The target is an E3 ubiquitin-protein ligase RNF180-like protein from Proctotrupomorpha, possibly a single domain of it: MPAKITEIKCKRCRNLLFTEEVSPSLTAHGQVIGAGARNTKCNSDVQEDCLYLAEDNMPDWIHEVVDRENWIRGKLYCPLCHARIGSFDFVSPKKCNCGEYVPPPIRITYSKVDTPHR

The starting binder is a nanobody of 121 residues: DVQLVESGGGLVQPGGSLRLSCAASGFTFSRYDMGWFRQAPGKEREFIGTIEYSGGRTWYAVSEKGRFTISRDNSKNTLYLQMNSLRPEDTAVYYCARNSSSGNPYDKPYWGQGTLVTVSS

Predicted complex (target, then binder):
């Protein structure tokens, strides 16, 4: 049986950033993108310009950056070409517009990566 | 032991051409996208372009339009950079780099040792 691996690559240099099998891409409400299930009572997911990653399964290279920044906040850059691809914030997260959810702490900007979700 | 060894650098006059080579060993070259970068004295490393593992597609930084061509020969485990219409501001150490393979998300990028290109009269 062929295994499906969904790869997220840097848009500038095509370096592999992570796979969704290891680090699922999430909505602002923490739901896996592309899973087809919608269990949300909030309409704040509309028209987002980023995907999110959870701290529990962040890629090792992101974990190293987060550790270096003492789990506060920072910017994320492609480890190969240094293009800006996202950010993280563990200390000042904002709830969604509905007040029910806090988005996952790691943000990846759609326009900076190649992803099948866009 | 992954090794990337650049060669072909040297002194060239403005308007001239130069072809750099990158000999790869210690991994299956044909499974990896490869790239070229450069670093001028006192500046940060600058992306030049990337070539797909098969050689089918290339991607260039906007600033390098039309002067540089990346190619590869998978039978010789060699990556190339053809540089034309060279200018003094192209003076830099040029590095080849290995991207992650399309099938192995845990491979880290790897850099060669560099070859110096000097563009001067």
């Amino acid at each position: 049986m062929p295994a499906k691996i969904t790869e997220i690559k840097c848009k500038r240099c095509r370096n592999l950033l992570f796979t969704e099998e290891v680090s699922p891409s999430l909505t602002a409400h923490g739901q896996v993108i592309g899973a087809g299930a919608r269990n949300t009572k909030c309409n704040s997911d509309v028209q987002e310009d980023c995907l999110y990653l959870a701290e529990d399964n962040m890629p090792d290279w992101i974990h190293e950056v987060v550790d270096r920044e003492n789990w506060i906040r920072g910017k994320l850059y492609c480890p190969l070409c240094h293009a800006r691809i996202g950010s993280f914030d563990f200390v000042s997260p904002k709830k969604c517009n509905c007040g029910e959810y806090v988005p996952p702490p790691i943000r990846i900007t759609y326009s900076k990566v190649d992803t099948p979700h866009r | 032991d992954v090794q990337l060894v650049e060669s072909g650098g040297g002194l060239v006059q403005p308007g001239g051409s130069l072809r750099l080579s990158c000999a790869a060993s210690g991994f299956t070259f044909s499974r990896y996208d490869m790239g070229w970068f450069r670093q001028a004295p006192g500046k940060e490393r600058e992306f030049i372009g990337t070539i797909e593992y098969s050689g089918g597609r290339t991607w260039y930084a906007v600033s390098e339009k039309g002067r540089f061509t990346i190619s590869r020969d998978n039978s010789k485990n060699t990556l190339y950079l053809q540089m034309n219409s060279l200018r003094p501001e192209d003076t830099a150490v040029y590095y080849c780099a290995r991207n992650s393979s399309s099938g192995n998300p845990y491979d880290k990028p790897y850099w060669g040792q560099g070859t110096l290109v000097t563009v001067s009269s």

Numbering runs sequentially along each chain and follows no antibody scheme. Every structure and every verdict on binding here is computed, with no experiment behind it.

The site centers on the target's loop residues Arg12 to Leu16 and Pro79 to Cys81. From the binder's framework, Phe37 rests on Leu80 and Cys81, Trp111 on Leu80, and Phe47 on Arg12 and Cys13. In the binder's CDR2 loop, Thr50 hydrogen-bonds to the backbone of target Cys13, and Trp59 lies against target Arg14. The CDR3 loop supplies the remaining contacts.

Each step is compared with the reference, the best design so far.

## Step 1: positions 100 and 103

After changing serine 100 to proline and glycine 103 to tyrosine, is the binder predicted to bind more or less avidly?

Result: Less avidly, it seems. In CDR3, Ser100 hydrogen-bonds to target Asn15 and rests on Leu16, while Gly103 grazes target Glu7. The variant has no reliable modelled pose. Both substitutions restrict the backbone, but this pairing cannot separate their effects.

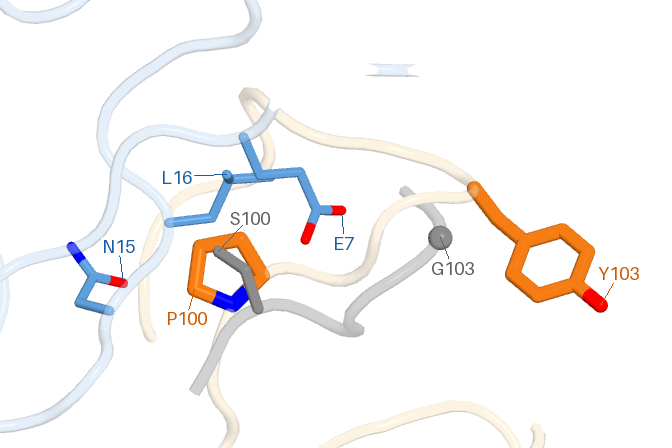
Serine 100 to proline and glycine 103 to tyrosine, with old side chains gray, new ones orange, and target Glu7, Asn15 and Leu16 blue. Throughout, dashed lines are the polar contacts of just the one model drawn; the text goes by what most predictions agree on, which may be fewer bonds.

## Step 2: position 99

True or false: changing asparagine 99 to phenylalanine weakens predicted binding?

Result: True, it becomes weaker. Asn99 in CDR3 hydrogen-bonds to the backbone of target Cys13 and touches Leu80. A phenyl ring cannot form that bond, which may be why the variant cannot be placed with confidence.

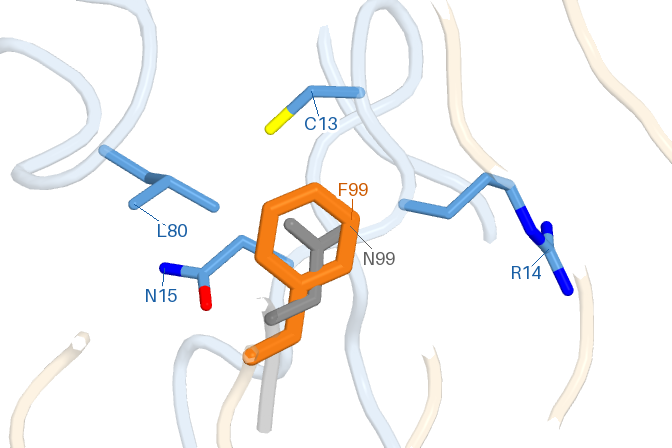
Asparagine 99 to phenylalanine, beside target Cys13, Arg14, Asn15 and Leu80.

## Step 3: position 99

Is changing asparagine 99 to leucine predicted to improve on the reference?

Result: No, it is a setback. Leucine is close to asparagine in size, yet the pose again becomes uncertain. This suggests that polarity matters beside the backbone of target Cys13.

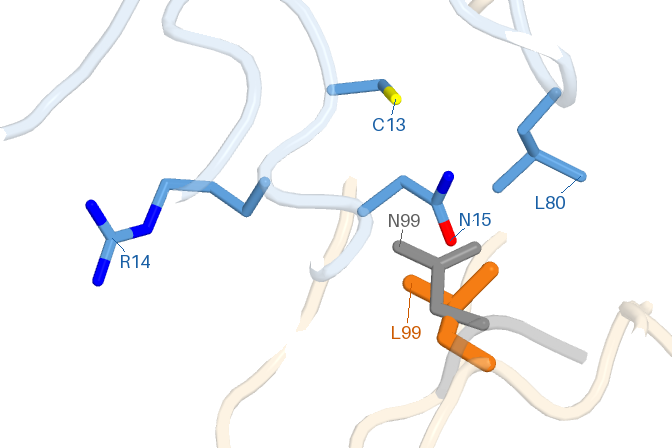
Asparagine 99 to leucine, beside target Cys13, Arg14, Asn15 and Leu80.

## Step 4: position 33

Does changing aspartate 33 to asparagine make the modelled binding more or less avid?

Result: Less avid, apparently. Asp33 in CDR1 has no consistent target partner in this reference, yet removing its charge leaves no dependable pose. The contacts do not explain the loss.

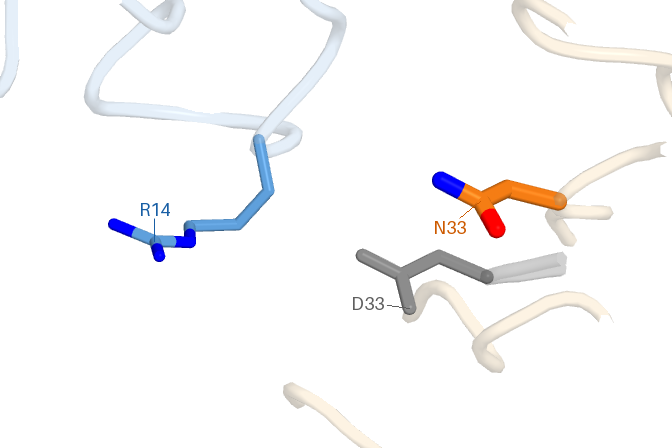
Aspartate 33 to asparagine, with target Arg14.

## Step 5: position 100

True or false: changing serine 100 to isoleucine is expected to give a weaker binder?

Result: True, it is predicted to be weaker. Serine's contacts with target Asn15 and Leu16 give way to an uncertain pose. Isoleucine lacks the hydroxyl and branches right beside the backbone, where it may crowd Asn15.

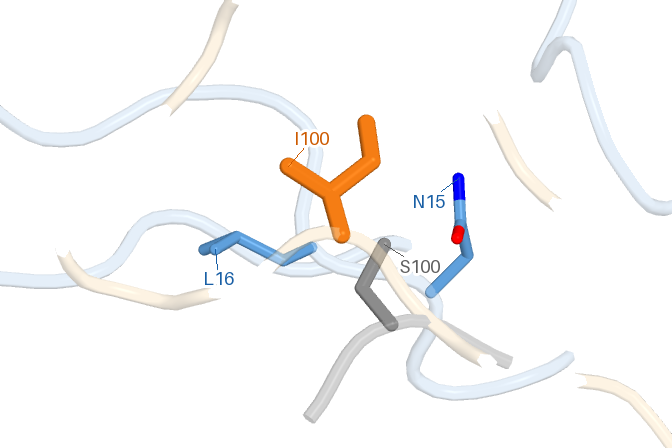
Serine 100 to isoleucine, near target Asn15 and Leu16.

## Step 6: positions 99 and 105

Would changing asparagine 99 to serine and proline 105 to phenylalanine be a predicted improvement?

Result: No, a step backward. In the reference, binder Asn99 bonds to target Cys13, and binder Pro105 lies against target Leu16 and Thr19. The variant finds no convincing placement. Serine may be too short, or losing proline may loosen CDR3; neither substitution can be singled out.

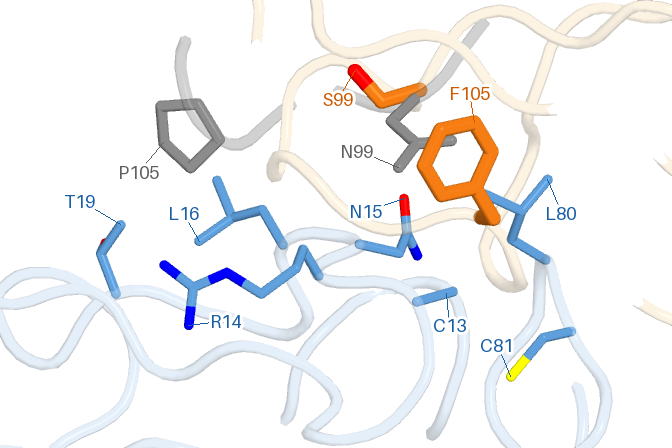
Asparagine 99 to serine and proline 105 to phenylalanine, overlaid on the reference pose, with target residues including Cys13, Leu16, Thr19 and Leu80.

## Step 7: position 100

After changing serine 100 to proline alone, is predicted binding more or less avid?

Result: Less avid, it seems. The pose is unreliable even with binder Gly103 intact. Proline has neither a hydroxyl nor a backbone NH, so it plausibly makes a poor partner for target Asn15.

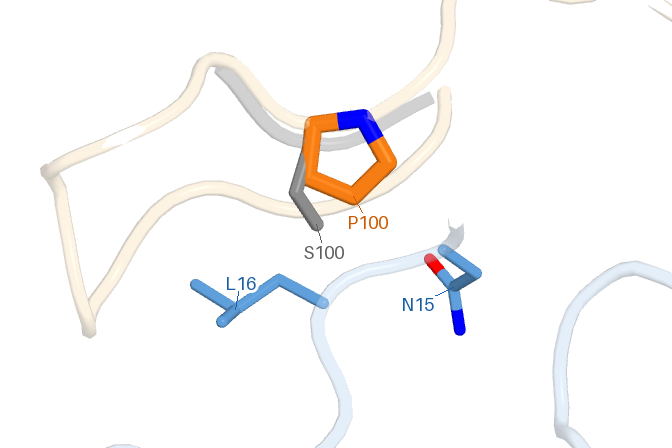
Serine 100 to proline, near target Asn15 and Leu16.

## Step 8: position 100

True or false: changing serine 100 to methionine weakens the computed binding?

Result: False, predicted binding grows stronger, and this variant becomes the reference. Met100 gives up serine's contact with target Leu16, hydrogen-bonds to Asn15 through its backbone, and lies against Asn15, Trp61 and Pro79. A flexible, unbranched chain can probably reach this largely nonpolar surface where isoleucine and proline cannot.

Elsewhere, binder Asp33 gains a salt bridge with target Lys9, while binder Pro105 and Tyr106 leave target Thr19 and Val22, respectively. One substitution can thus shift contacts well beyond its own.

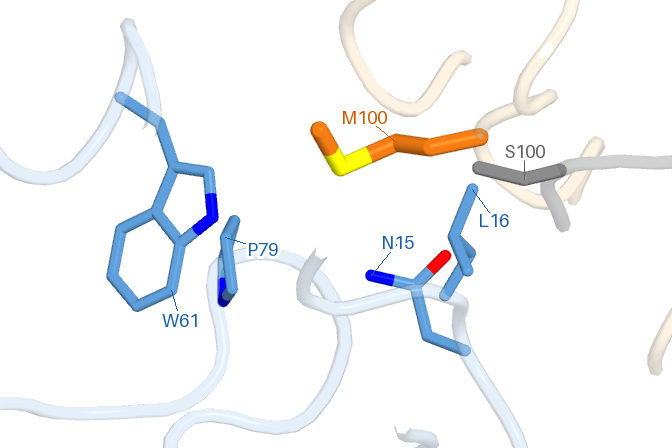
Serine 100 to methionine, among target Asn15, Leu16, Trp61 and Pro79.

## Step 9: position 109

Is changing proline 109 to isoleucine predicted to improve on the new reference?

Result: No, it is far worse. Pro109 in CDR3 sits against target Pro79 and Leu80, and with isoleucine no trustworthy pose emerges. Both side chains are nonpolar, so proline's shape or rigidity is probably what counts.

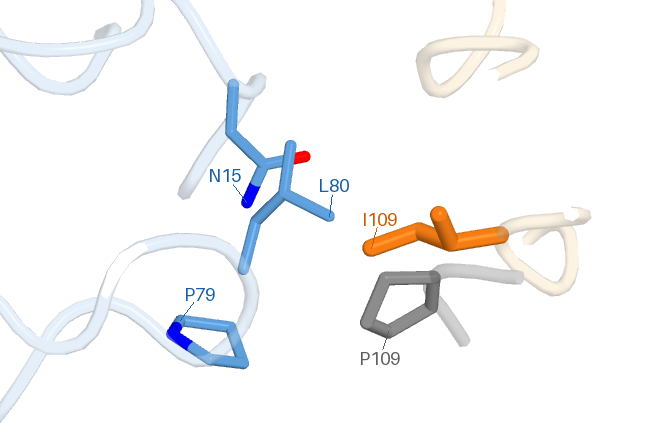
Proline 109 to isoleucine, beside target Asn15, Pro79 and Leu80.

## Step 10: position 98

After changing arginine 98 to phenylalanine, should we expect more or less avid binding?

Result: Much less avid, by prediction. Binder Arg98 only brushes target Leu80, so direct contacts do not explain why the pose becomes doubtful. The arginine may instead support CDR3 from its base.

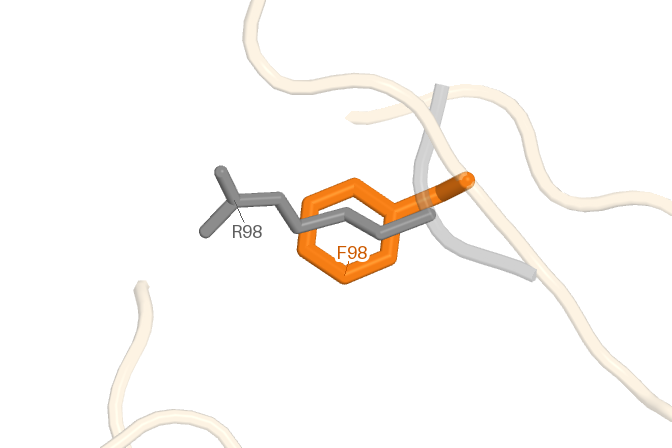
Arginine 98 to phenylalanine, with no target residue close enough to draw.

## Step 11: positions 33 and 109

True or false: changing aspartate 33 to glycine and proline 109 to alanine weakens predicted binding?

Result: True, and by a large margin. The binder loses both the carboxylate that pairs with target Lys9 and the ring that meets target Pro79 and Leu80, and its placement is uncertain. Either loss, or both, could be responsible.

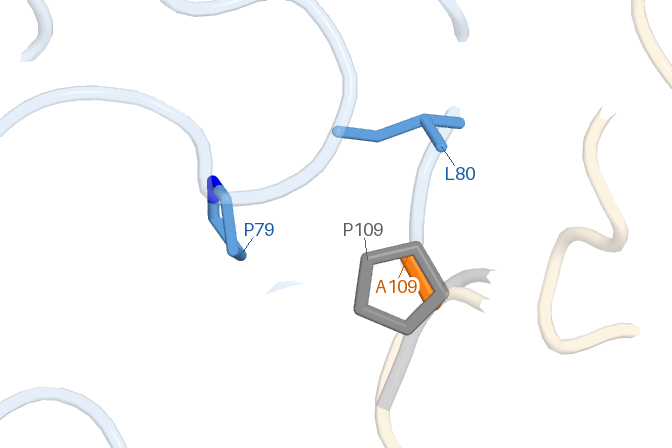
Proline 109 to alanine, beside target Pro79 and Leu80.

## Step 12: position 105

Does changing proline 105 to histidine count as a predicted improvement?

Result: No, it is a large setback. Binder Pro105 now only skims target Asp60, too little contact to explain why the variant lacks a credible pose. Proline may be holding a useful bend in CDR3.

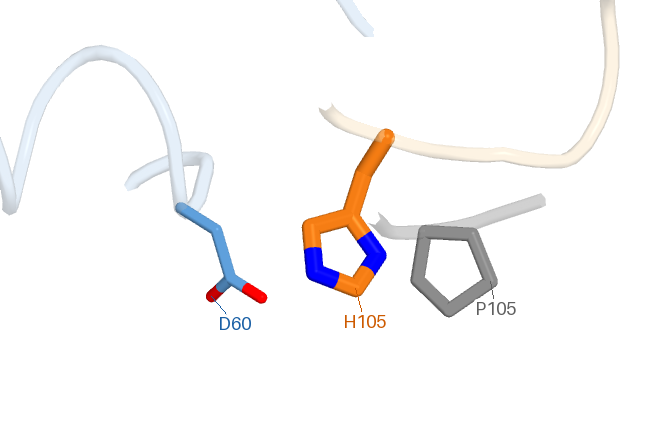
Proline 105 to histidine, near target Asp60.

## Step 13: position 50

After changing threonine 50 to alanine, does the modelled binder hold on more or less avidly?

Result: Far less avidly, it seems. Binder Thr50 hydrogen-bonds to the backbone of target Cys13 and, in this reference, touches Arg14. Alanine has no hydroxyl and the pose becomes unreliable, suggesting that this bond anchors CDR2.

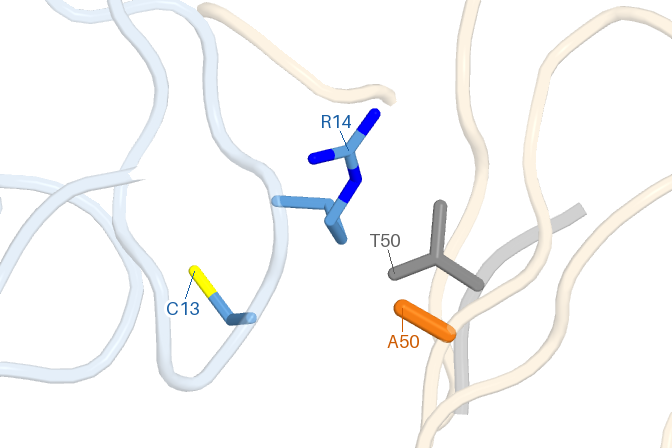
Threonine 50 to alanine, beside target Cys13 and Arg14.

## Step 14: position 99

True or false: changing asparagine 99 to histidine is predicted to make a weaker binder?

Result: False, predicted binding becomes far stronger, and His99 joins Met100 in the reference. With Met100 present, Asn99 has lost its hydrogen bond and only grazes target Cys13, Arg14, Asn15 and Leu80. Histidine settles against the last three.

Its polar ring may fill the space while suiting the polar neighbors. Phenylalanine, leucine and serine appear here only alongside Ser100, however, so the comparison with them is imperfect.

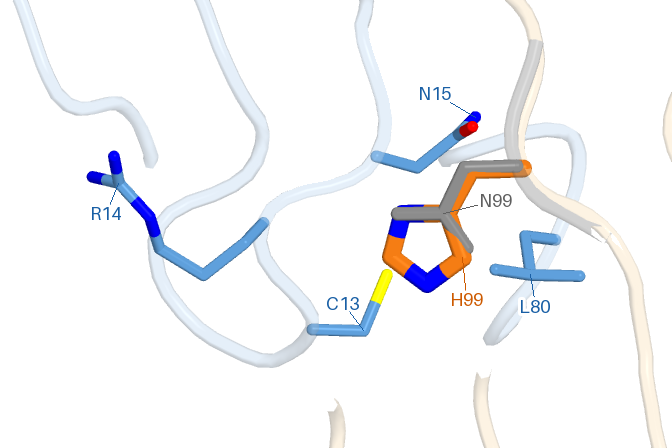
Asparagine 99 to histidine, beside target Cys13, Arg14, Asn15 and Leu80.

## Step 15: position 103

Is changing glycine 103 to isoleucine expected to improve on this reference?

Result: No, the two are predicted to be roughly equal, and Gly103 stays. Neither residue keeps a contact with the target, so the added side chain probably has nothing to grip or obstruct.

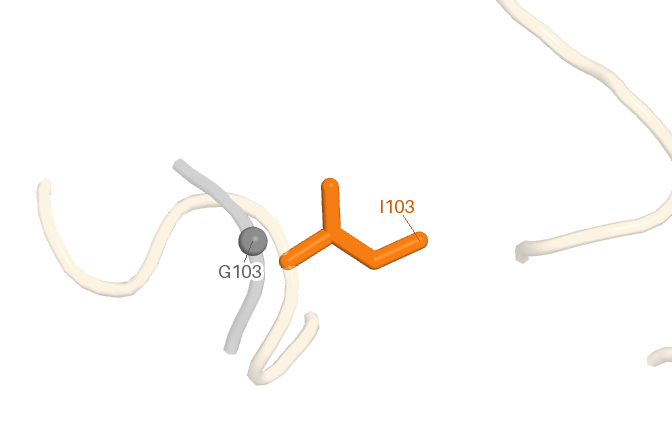
Glycine 103 to isoleucine, with no target residue close enough to draw.

## Step 16: positions 101 and 108

After changing serine 101 to glycine and lysine 108 to arginine, is predicted binding more or less avid?

Result: More avid, it seems, and both CDR3 substitutions enter the reference. Lys108 has no lasting target contact, whereas Arg108 forms salt bridges with the target's helical Asp60 and Glu64 and leans on Trp61. Arginine keeps the positive charge but spreads it over a flat group suited to both carboxylates and aromatic rings.

Binder residue 101 just brushes target Leu16 before and after. The contacts point toward arginine, but neither substitution is tested alone, so the gain belongs to the pair.

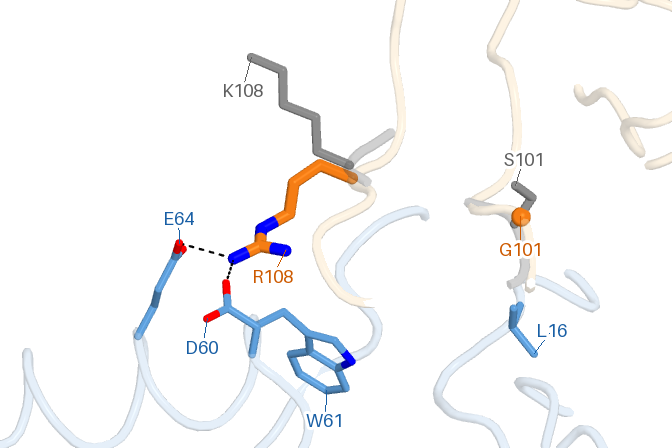
Serine 101 to glycine and lysine 108 to arginine, with target Leu16, Asp60, Trp61 and Glu64.

## Step 17: positions 97 and 102

True or false: changing alanine 97 to phenylalanine and serine 102 to histidine weakens modelled binding?

Result: True, it becomes far weaker. Binder Ala97 scarcely reaches target Leu80, and binder Ser102 only skims target Glu7, Leu16 and Thr19. The variant has no dependable pose. Either ring might crowd the interface or distort CDR3, but the contacts cannot say which.

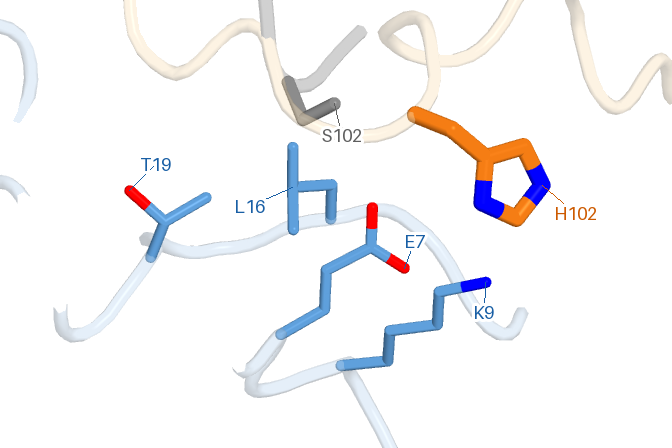
Serine 102 to histidine, overlaid on the reference pose, with target Glu7, Lys9, Leu16 and Thr19.

## The overall best design

The best design comes from step 16 and is predicted to bind far better than the start. It carries serine 100 to methionine, asparagine 99 to histidine, serine 101 to glycine and lysine 108 to arginine, and its interface is modelled with confidence.

Its sequence is: DVQLVESGGGLVQPGGSLRLSCAASGFTFSRYDMGWFRQAPGKEREFIGTIEYSGGRTWYAVSEKGRFTISRDNSKNTLYLQMNSLRPEDTAVYYCARHMGSGNPYDRPYWGQGTLVTVSS

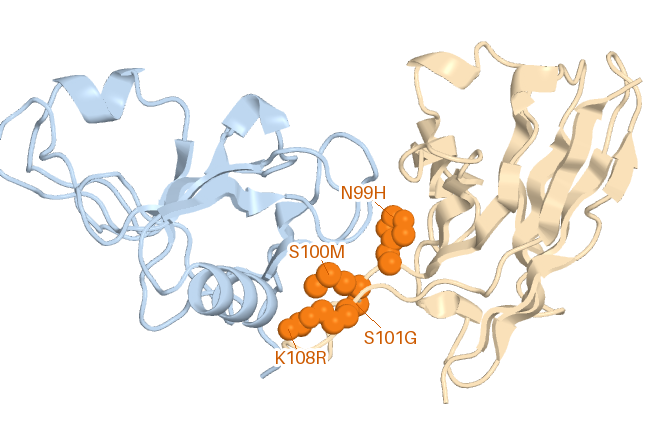
The whole final complex, with the target pale blue, the binder pale orange, and side chains that differ from the start as orange spheres.

## What does this target want from a binder?

At the center, the predictions favor a polar ring, histidine, at binder position 99, against target Arg14, Asn15 and Leu80. Next to it they favor flexible methionine at 100, which in the final model meets target Asn15 and Pro79 and keeps its backbone hydrogen bond. They also favor retaining the hydroxyl of Thr50 for the target's Cys13 backbone, and the ring of Pro109 for target Pro79 and Leu80. The binder's aromatic Phe37, Phe47, Trp59 and Trp111 make the same contacts in the first and final models, though no step tests them.

Around this core, the predictions favor complementary charges: binder Asp33 opposite target Lys9, and binder Arg108, introduced together with Gly101, opposite target Asp60 and Glu64.

They disfavor proline or isoleucine at binder position 100 and, at least alongside Ser100, phenylalanine or leucine at 99. The tested replacements of Asp33, Thr50, Arg98, Pro105 and Pro109 all fare worse, as does adding bulk at 97 and 102 together. As Arg98 and Pro105 suggest, a residue that hardly touches the target is not necessarily free to change.